# Reading the interface between a minibinder and 2'-5' RNA ligase

The target is 2'-5' RNA ligase, or possibly one domain of it: MLLHAAFFPPREAVEQLVDLVRSVPGRPEEFAPVSVDDMHVHVTSFGNLARADAARLVAQLTEAAKEWAPPPRLQMAGCLALTAPGDLSVATPLVGDVDRLVSIARSIPDVVQALGLHVDRRRFRPQLPVGHVTPDTSLPYLERLVAALEGYIGPRWVLPDLVLLKPSWAYDGADSSADIHELIPIPAEPQPEIQPETQPETQTRTEAP

The starting design is a minibinder of 65 residues: REYEFILIDKDGDEFIAKISDGILKIYNEDGDLMLVISEDSEDSDSSIKQEVEEFLEEVEERRRR

Structure prediction before any mutation:
């Protein structure tokens, strides 16, 4: 199965950024925005893995995630243009606990290498693509877009997990969006075991002295 | 009034882009001006996308030498 790793900002932050980009005056053909459902920060590619290797990878990433605590606090802010394979992209950088985010991202190829799997050597970039420039993009439009993004300061958020994705296959391309294969939670504190998600919050005083 | 952002090529090299009053300027990390695009110097055969991509390809070719 083809697998990739990514970080997903919360929907509220992504929707705010989409609304900002949409507010920039211009013709629709002047910019090709990323859809709100596809907006994520790419981490690395694992290539085509056998099911057993994917299971080993999930297990080892889950173990490695214990060292990623506490979860990084992040924010999208500013503007960055990027040349990606295929198209010239526009992205918003991540700020905040970026050094820790980069450290998490760099640790993932080490896990892959320790398993004897193929390692993607492309550099991790802490940035969120918002869309790409088209052949119809004008200088006045680009100036307005950059101005809007340069002044942008998004909400603060906490990274909850690493997401493993597999691409969807479809004949007509309608299901080309990535499917979530696994979520690797980043623990709030180092713990050897994961608590059930159904902890009663209202009875915290049952164990108070 | 002048907006600044970072342009990154596919090999990870960074450039400083500045845009103001219908002019886009691209500098390398040493501050050398590498490209100027102005909307009144454009004809209909050349887009901003194409000019930036041609610049990035030229940089890549020089690095391969």
């Amino acid at each position: 199965m083809l697998l990739h790793a990514a970080f997903f900002p919360p929907r509220e932050a992504v929707e705010q950024l989409v609304d900002l980009v949409r507010s920039v005056p211009g013709r629709p053909e002047e910019f090709a925005p990323v859809s709100v459902d596809d907006m994520h920060v790419h981490v690395t590619s694992f290539g085509n893995l056998a099911r057993a290797d994917a299971a080993r990878l999930v297990a080892q990433l889950t173990e490695a995630a214990k060292e990623w605590a506490p979860p990084p606090r992040l924010q999208m802010a500013g503007c960055l243009a990027l040349t990606a394979p295929g198209d010239l992209s526009v992205a918003t950088p991540l700020v905040g606990d970026v050094d820790r985010l980069v450290s998490i991202a760099r640790s993932i190829p080490d896990v892959v290498q320790a398993l004897g799997l193929h390692v993607d050597r492309r550099r991790f970039r802490p940035q969120l693509p918002v869309g790409h420039v088209t052949p119809d993009t004008s200088l006045p439009y680009l100036e307005r877009l950059v101005a809007a993004l340069e002044g942008y300061i998004g909400p603060r958020w906490v990274l909850p997990d690493l997401v493993l994705l597999k691409p969807s296959w479809a004949y007509d391309g309608a299901d080309s969006s990535a499917d979530i294969h696994e979520l690797i939670p980043i623990p709030a504190e180092p713990q050897p075991e994961i608590q059930p998600e159904t902890q009663p919050e209202t009875q915290t005083r049952t164990e108070a002295p | 009034r002048e907006y600044e952002f970072i342009l990154i090529d596919k090999d990870g090299d960074e450039f400083i882009a500045k845009i103001s009053d219908g002019i886009l300027k691209i500098y390398n990390e040493d501050g050398d001006l590498m490209l100027v695009i102005s909307e009144d110097s454009e004809d209909s055969d050349s887009s901003i996308k194409q000019e930036v991509e041609e610049f990035l390809e030229e940089v890549e070719e020089r690095r391969r030498r």

All structures and outcomes here are computed predictions, and none has been tested in the laboratory.

The site combines a strand, a helix and nearby loops. The binder's first strand pairs, backbone to backbone, with the target strand around A81 to T83. Binder Y3, F5 and I19 lie against the target helix running from L139 to E150. The binder's own helix meets target loops around L88 and V133 to S138, while binder E14 forms a salt bridge with target R125.

Each variant is made from the best design so far, called the incumbent, and compared with it. Every change is to the binder.

## 1. S38F

What happens when a small serine in the fourth strand becomes phenylalanine?

Result: S38F is predicted to be very harmful, and the starting design stays. Binder S38 only grazes target L139. In the variant the binder docks differently, with F38 against target V102, A105, R106, R122 and F124, and its backbone hydrogen-bonded to that of R122. An exposed aromatic ring may favor a competing patch, so one residue can gain contacts while the whole design suffers.

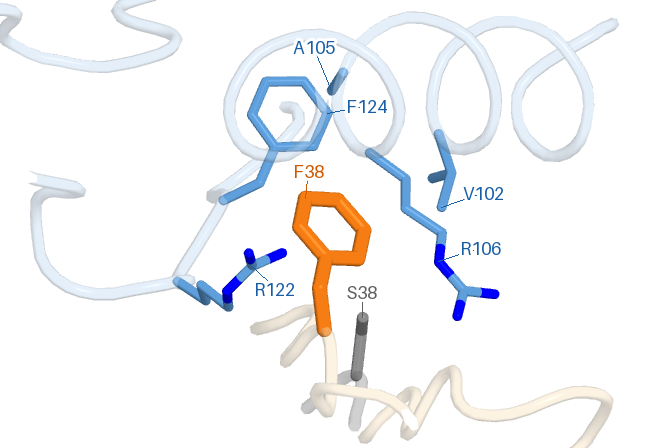
S38F with target V102, A105, R106, R122 and F124, the earlier binder overlaid on the variant's pose (old side chain gray, new one orange, target residues blue). The close-ups each come from a single predicted structure, whose polar contacts are dashed; the text counts only contacts that most of the models share.

## 2. K25R

Does it matter whether lysine or arginine carries this positive charge in the third strand?

Result: K25R is predicted to be helpful, and this variant becomes the incumbent. Neither side chain keeps a contact with the target. Elsewhere, binder I6 gains a backbone hydrogen bond with target L82, and binder F5 loses its packing against target A81. The benefit may come from an adjusted strand pairing, though the contacts do not show how R25 would cause it.

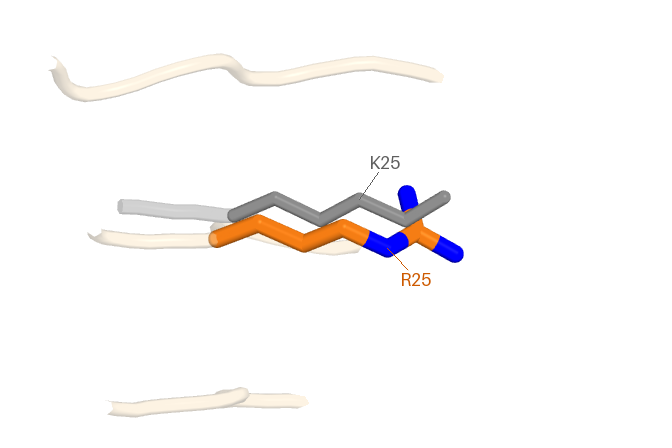
K25R, with no target residue near enough to draw.

## 3. E14Y

How does the design respond to tyrosine in place of a glutamate in the second strand?

Result: The change is predicted to be harmful and is dropped. Binder E14 pairs its negative charge with target R125, whereas Y14 finds no lasting partner. The hydrogen bond from the backbone of binder G12 to that arginine also disappears. The acid probably helps hold R125 where the neighboring backbone can reach it, a job that neutral tyrosine does poorly.

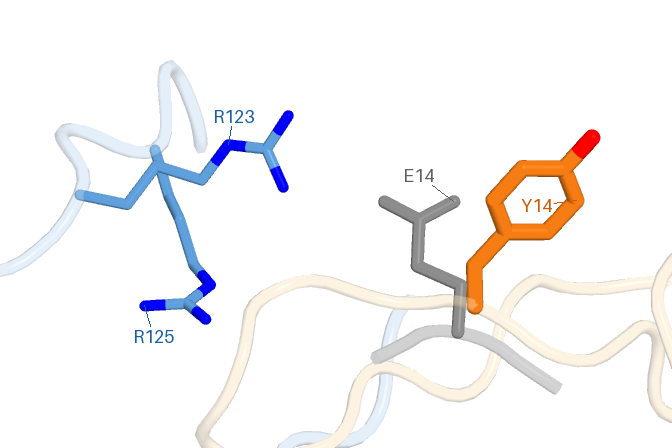
E14Y with target R123 and R125.

## 4. L7M, I19L and E39R

What follows when two hydrophobic swaps accompany a charge reversal?

Result: Together these changes are predicted to be very harmful, and none is kept. In the incumbent, binder L7 rests on target L82, binder I19 on target L142 and E143, and binder E39 on target L139. The variant cannot be placed reliably on the target, so there are no new contacts to read. Altered shape or altered charge could be responsible, and no single change can be blamed.

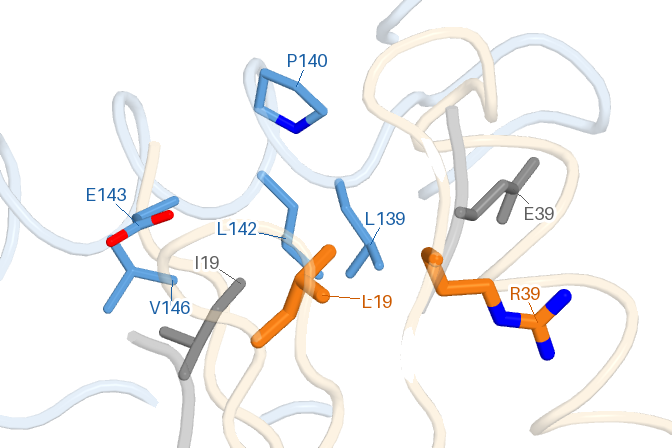
I19L and E39R overlaid on the earlier pose, with target L139, P140, L142, E143 and V146.

## 5. Y3E

What does glutamate do in place of the tyrosine early in the first strand?

Result: Y3E is predicted to be very harmful, so the tyrosine stays. Binder Y3 lies along the target helix, touching E143, V146, A147 and E150. With E3, no dependable binding arrangement emerges. A likely reason is that the change removes a broad packing surface and also brings a negative charge toward the target's glutamates.

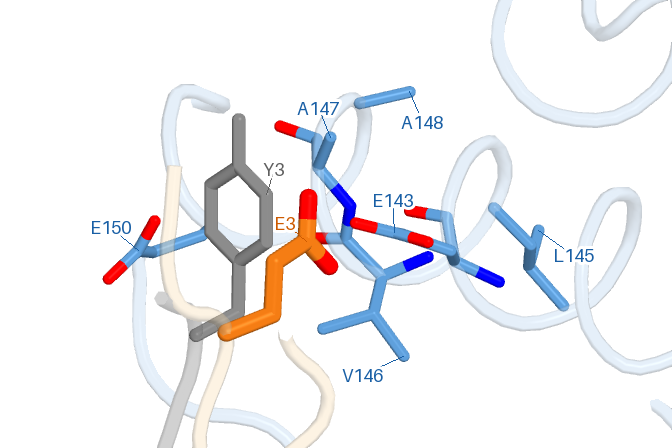
Y3E overlaid on the earlier pose, with target residues including E143, V146, A147 and E150.

## 6. E39L

Binder E39 sits in a loop beside target L139, so how does a leucine fare there?

Result: This swap is predicted to be very harmful and is discarded. The binder adopts a different pose, in which L39 has no stable contact with the target. Pairing leucine with leucine sounds reasonable, but glutamate can already pack through its methylene groups while its charge stays in water. Losing that polar tip may make other arrangements competitive.

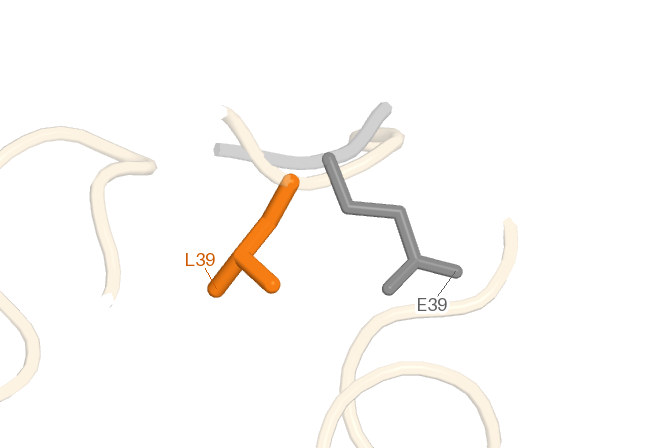
E39L, with the earlier binder overlaid on the variant's pose and no target residue near enough to draw.

## 7. Y3M, I6V and L7F

What if three side chains in the first strand change size and shape but remain hydrophobic?

Result: The combination is predicted to be very harmful, and the incumbent stands. Beforehand, binder Y3 covers the target helix, binder I6 makes backbone hydrogen bonds with target L80 and L82, and binder L7 leans on target L82. Afterward the binder sits differently, and none of the three positions holds a target contact. Hydrophobicity alone seems insufficient for this strand, although the separate effects are unknown.

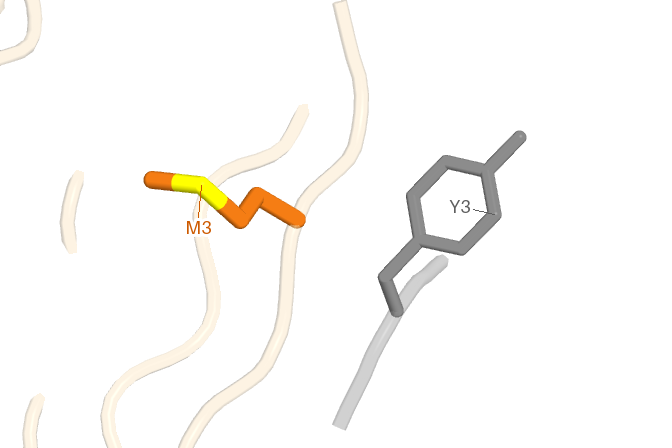
Y3M, with the earlier binder overlaid on the variant's pose and no target residue within drawing range.

## 8. G12D

What comes of giving a glycine in the second strand an acidic side chain?

Result: G12D is predicted to be helpful and joins K25R in the incumbent. Binder G12 offers only a backbone hydrogen bond to target R125. D12 keeps that bond, packs against target R123 and forms salt bridges with both R123 and R125. Binder K10 also gains contact with target P85. The improvement plausibly comes from matching a positive patch without giving up the existing backbone interaction.

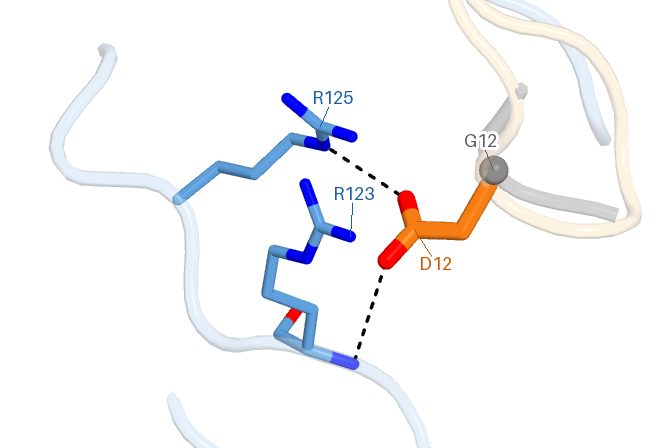
G12D with target R123 and R125.

## 9. I6P

How does proline behave in place of an isoleucine in the first strand?

Result: Proline here is predicted to be very harmful, and I6 is retained. Binder I6 touches target A81 and hydrogen-bonds to the backbone of target L80 and L82, while the variant has no trustworthy placement. Proline lacks the amide hydrogen used in strand pairing and restricts backbone shape, so it probably disrupts the edge that joins the two proteins.

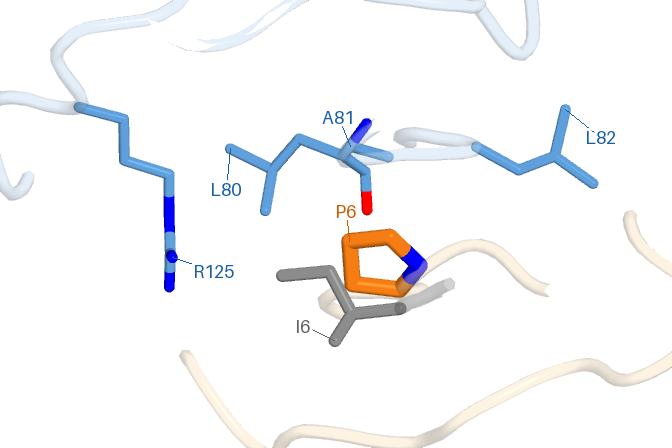
I6P overlaid on the earlier pose, with target L80, A81, L82 and R125.

## 10. I48L

What is the effect of moving a side-chain branch in the binder's helix?

Result: I48L is predicted to be harmless, with no clear gain, so the incumbent is unchanged. Binder I48 touches target S138 and L139, whereas L48 touches target L139 and L142. These equally sized hydrophobic residues appear to trade one neighbor for another at little cost.

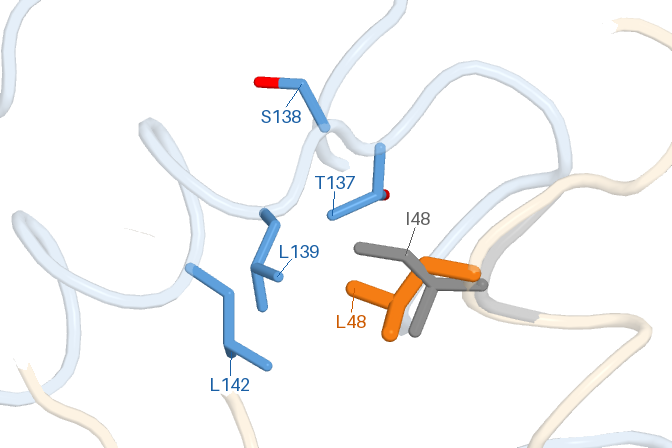
I48L with target T137, S138, L139 and L142.

## 11. F5Y, D21E and I48T

What happens when two hydrophobic positions acquire hydroxyl groups and a loop acid grows longer?

Result: The set is predicted to be very harmful and is left behind. In the incumbent, binder F5 nestles against target L80, L82 and V146, and binder I48 meets target S138 and L139. Binder D21 makes a backbone hydrogen bond to target E143, despite their like charges. The variant's position is too uncertain to give contacts. Polar groups in hydrophobic packing, or greater repulsion between the acids, could each contribute, but this variant cannot separate them.

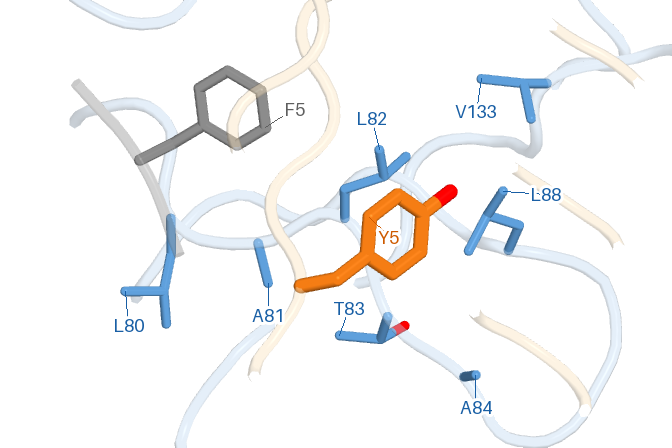
F5Y overlaid on the earlier pose, with target residues including L80, L82, L88 and V133.

## 12. D9L, K10W and K49F

How does the design fare when three charged residues become hydrophobic?

Result: These changes are predicted to be very harmful as a group, and all are dropped. Binder L9, like D9, only brushes the target, and binder W10 meets target P85 as K10 does. Binder F49 keeps the lysine's contacts with target V133, T134 and P135 and adds L88. Binder F5 also gains target A81, and binder E53 hydrogen-bonds to the backbone of target G86.

However, binder I6 loses its backbone bonds with target L80 and L82, and binder Y3 loses target V146. The added contacts apparently cannot make up for disturbed strand pairing.

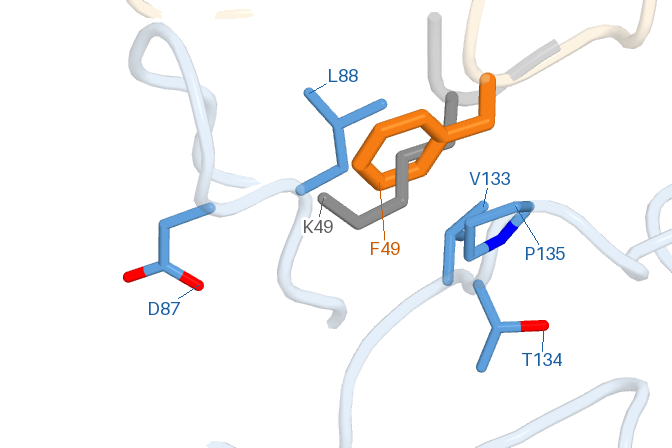
K49F with target D87, L88, V133, T134 and P135.

## 13. F5Y

What does the extra hydroxyl at binder position 5 do on its own?

Result: Even alone, F5Y is predicted to be very harmful, so phenylalanine stays. Binder F5 sits among the nonpolar target residues L80, L82 and V146, and with Y5 no reliable complex is predicted. The hydroxyl probably lacks either room or a hydrogen-bond partner. This change could suffice to explain variant 11, though that does not clear D21E or I48T.

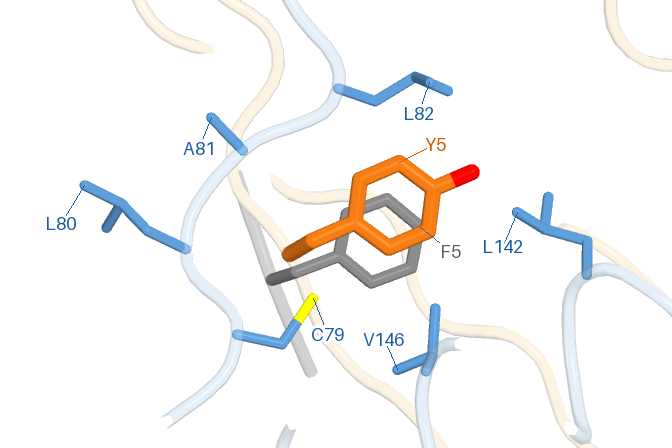
F5Y overlaid on the earlier pose, with target C79, L80, A81, L82, L142 and V146.

## 14. D13V, I48L and V52I

What if I48L returns alongside a valine in the second strand and a slightly larger side chain in the helix?

Result: The trio is predicted to be helpful, and all three changes enter the incumbent. Binder position 13 has no persistent target contact before or after. Binder L48 again exchanges target S138 for L142 while keeping L139, and binder I52 touches target L88 as V52 does.

Because I48L alone is neutral, the gain presumably involves D13V, V52I or the combination. Valine generally suits strands, and isoleucine may fill more space beside target L88, but neither idea is tested separately.

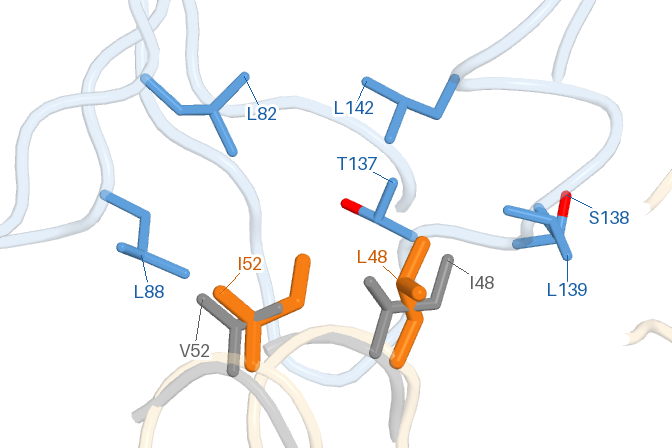
I48L and V52I with target L82, L88, T137, S138, L139 and L142.

## 15. G22S

What difference does serine make in place of a loop glycine?

Result: G22S is predicted to be harmless but brings no clear advantage, and it is not adopted. Either residue hydrogen-bonds through its backbone to target E143, which may explain the tolerance. Binder D21 no longer sits close to the like charge of target E143, yet that relief yields no evident benefit.

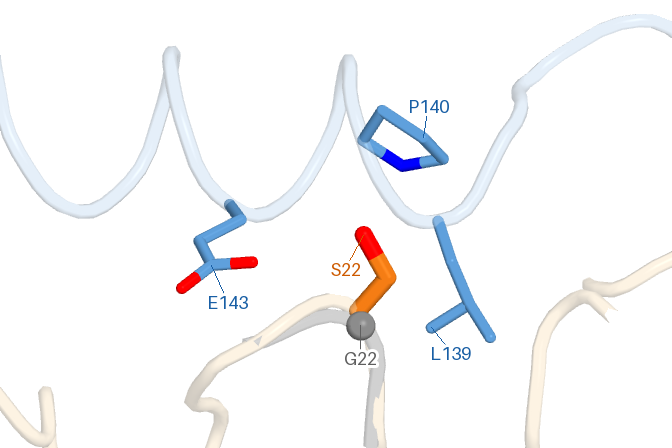
G22S with target L139, P140 and E143.

## 16. S47P

How does proline fare in the loop just before the binder's helix?

Result: The change is predicted to be neutral, and the incumbent keeps S47. Both serine and proline rest against target P135. Binder E39 gains contact with target L139, while binder K49 loses its salt bridge with target D87, and these effects may offset each other. Unlike position 6, this position makes no backbone pairing with the target for proline to interrupt.

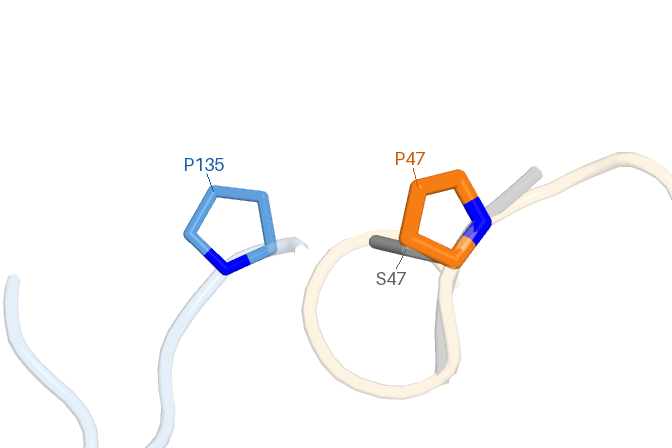
S47P with target P135.

## The resulting design

The best design is variant 14, which carries G12D, D13V, K25R, I48L and V52I and is predicted to be far better than the start.

Its sequence is: REYEFILIDKDDVEFIAKISDGILRIYNEDGDLMLVISEDSEDSDSSLKQEIEEFLEEVEERRRR

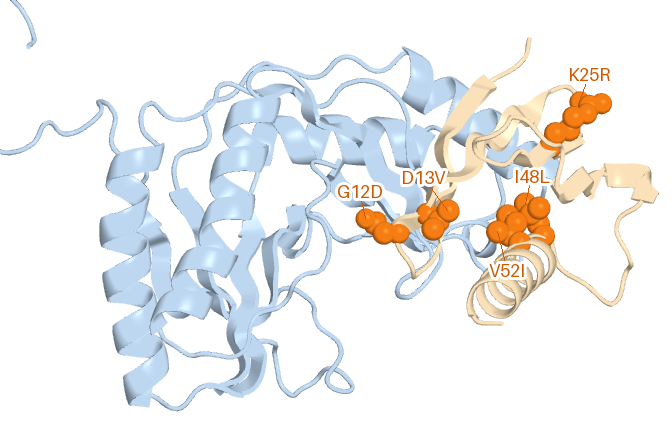
The whole final complex, with the target pale blue, the binder pale orange and the side chains that differ from the start as orange spheres.

## What this target wants from a binder

The predictions favor an intact strand pairing. In the confidently modelled final interface, binder I6 bonds to the backbone of target L80 and L82, and binder I8 to that of target L82 and A84. Beside this pairing, they favor phenylalanine at binder position 5, between the target's strand and helix, and tyrosine at position 3, along that helix.

Around this center, aliphatic side chains suit the hydrophobic surface. Binder I19 and L48 cover target L139 and L142, and binder I52 meets target L88. Acids are favored at binder position 12, facing target R123 and R125, and at binder position 14, facing R125. Positions away from the interface can matter too, as K25R suggests. There is some freedom at binder position 48, for isoleucine or leucine, and in the loops, for S22 or P47.

The predictions disfavor proline at binder position 6, tyrosine at 5 or 14, and glutamate at 3. They also disfavor phenylalanine at 38 and leucine at 39, each of which changes how the binder docks. Overall, they favor matching the target's charges while preserving the paired backbone and the close hydrophobic fit around it.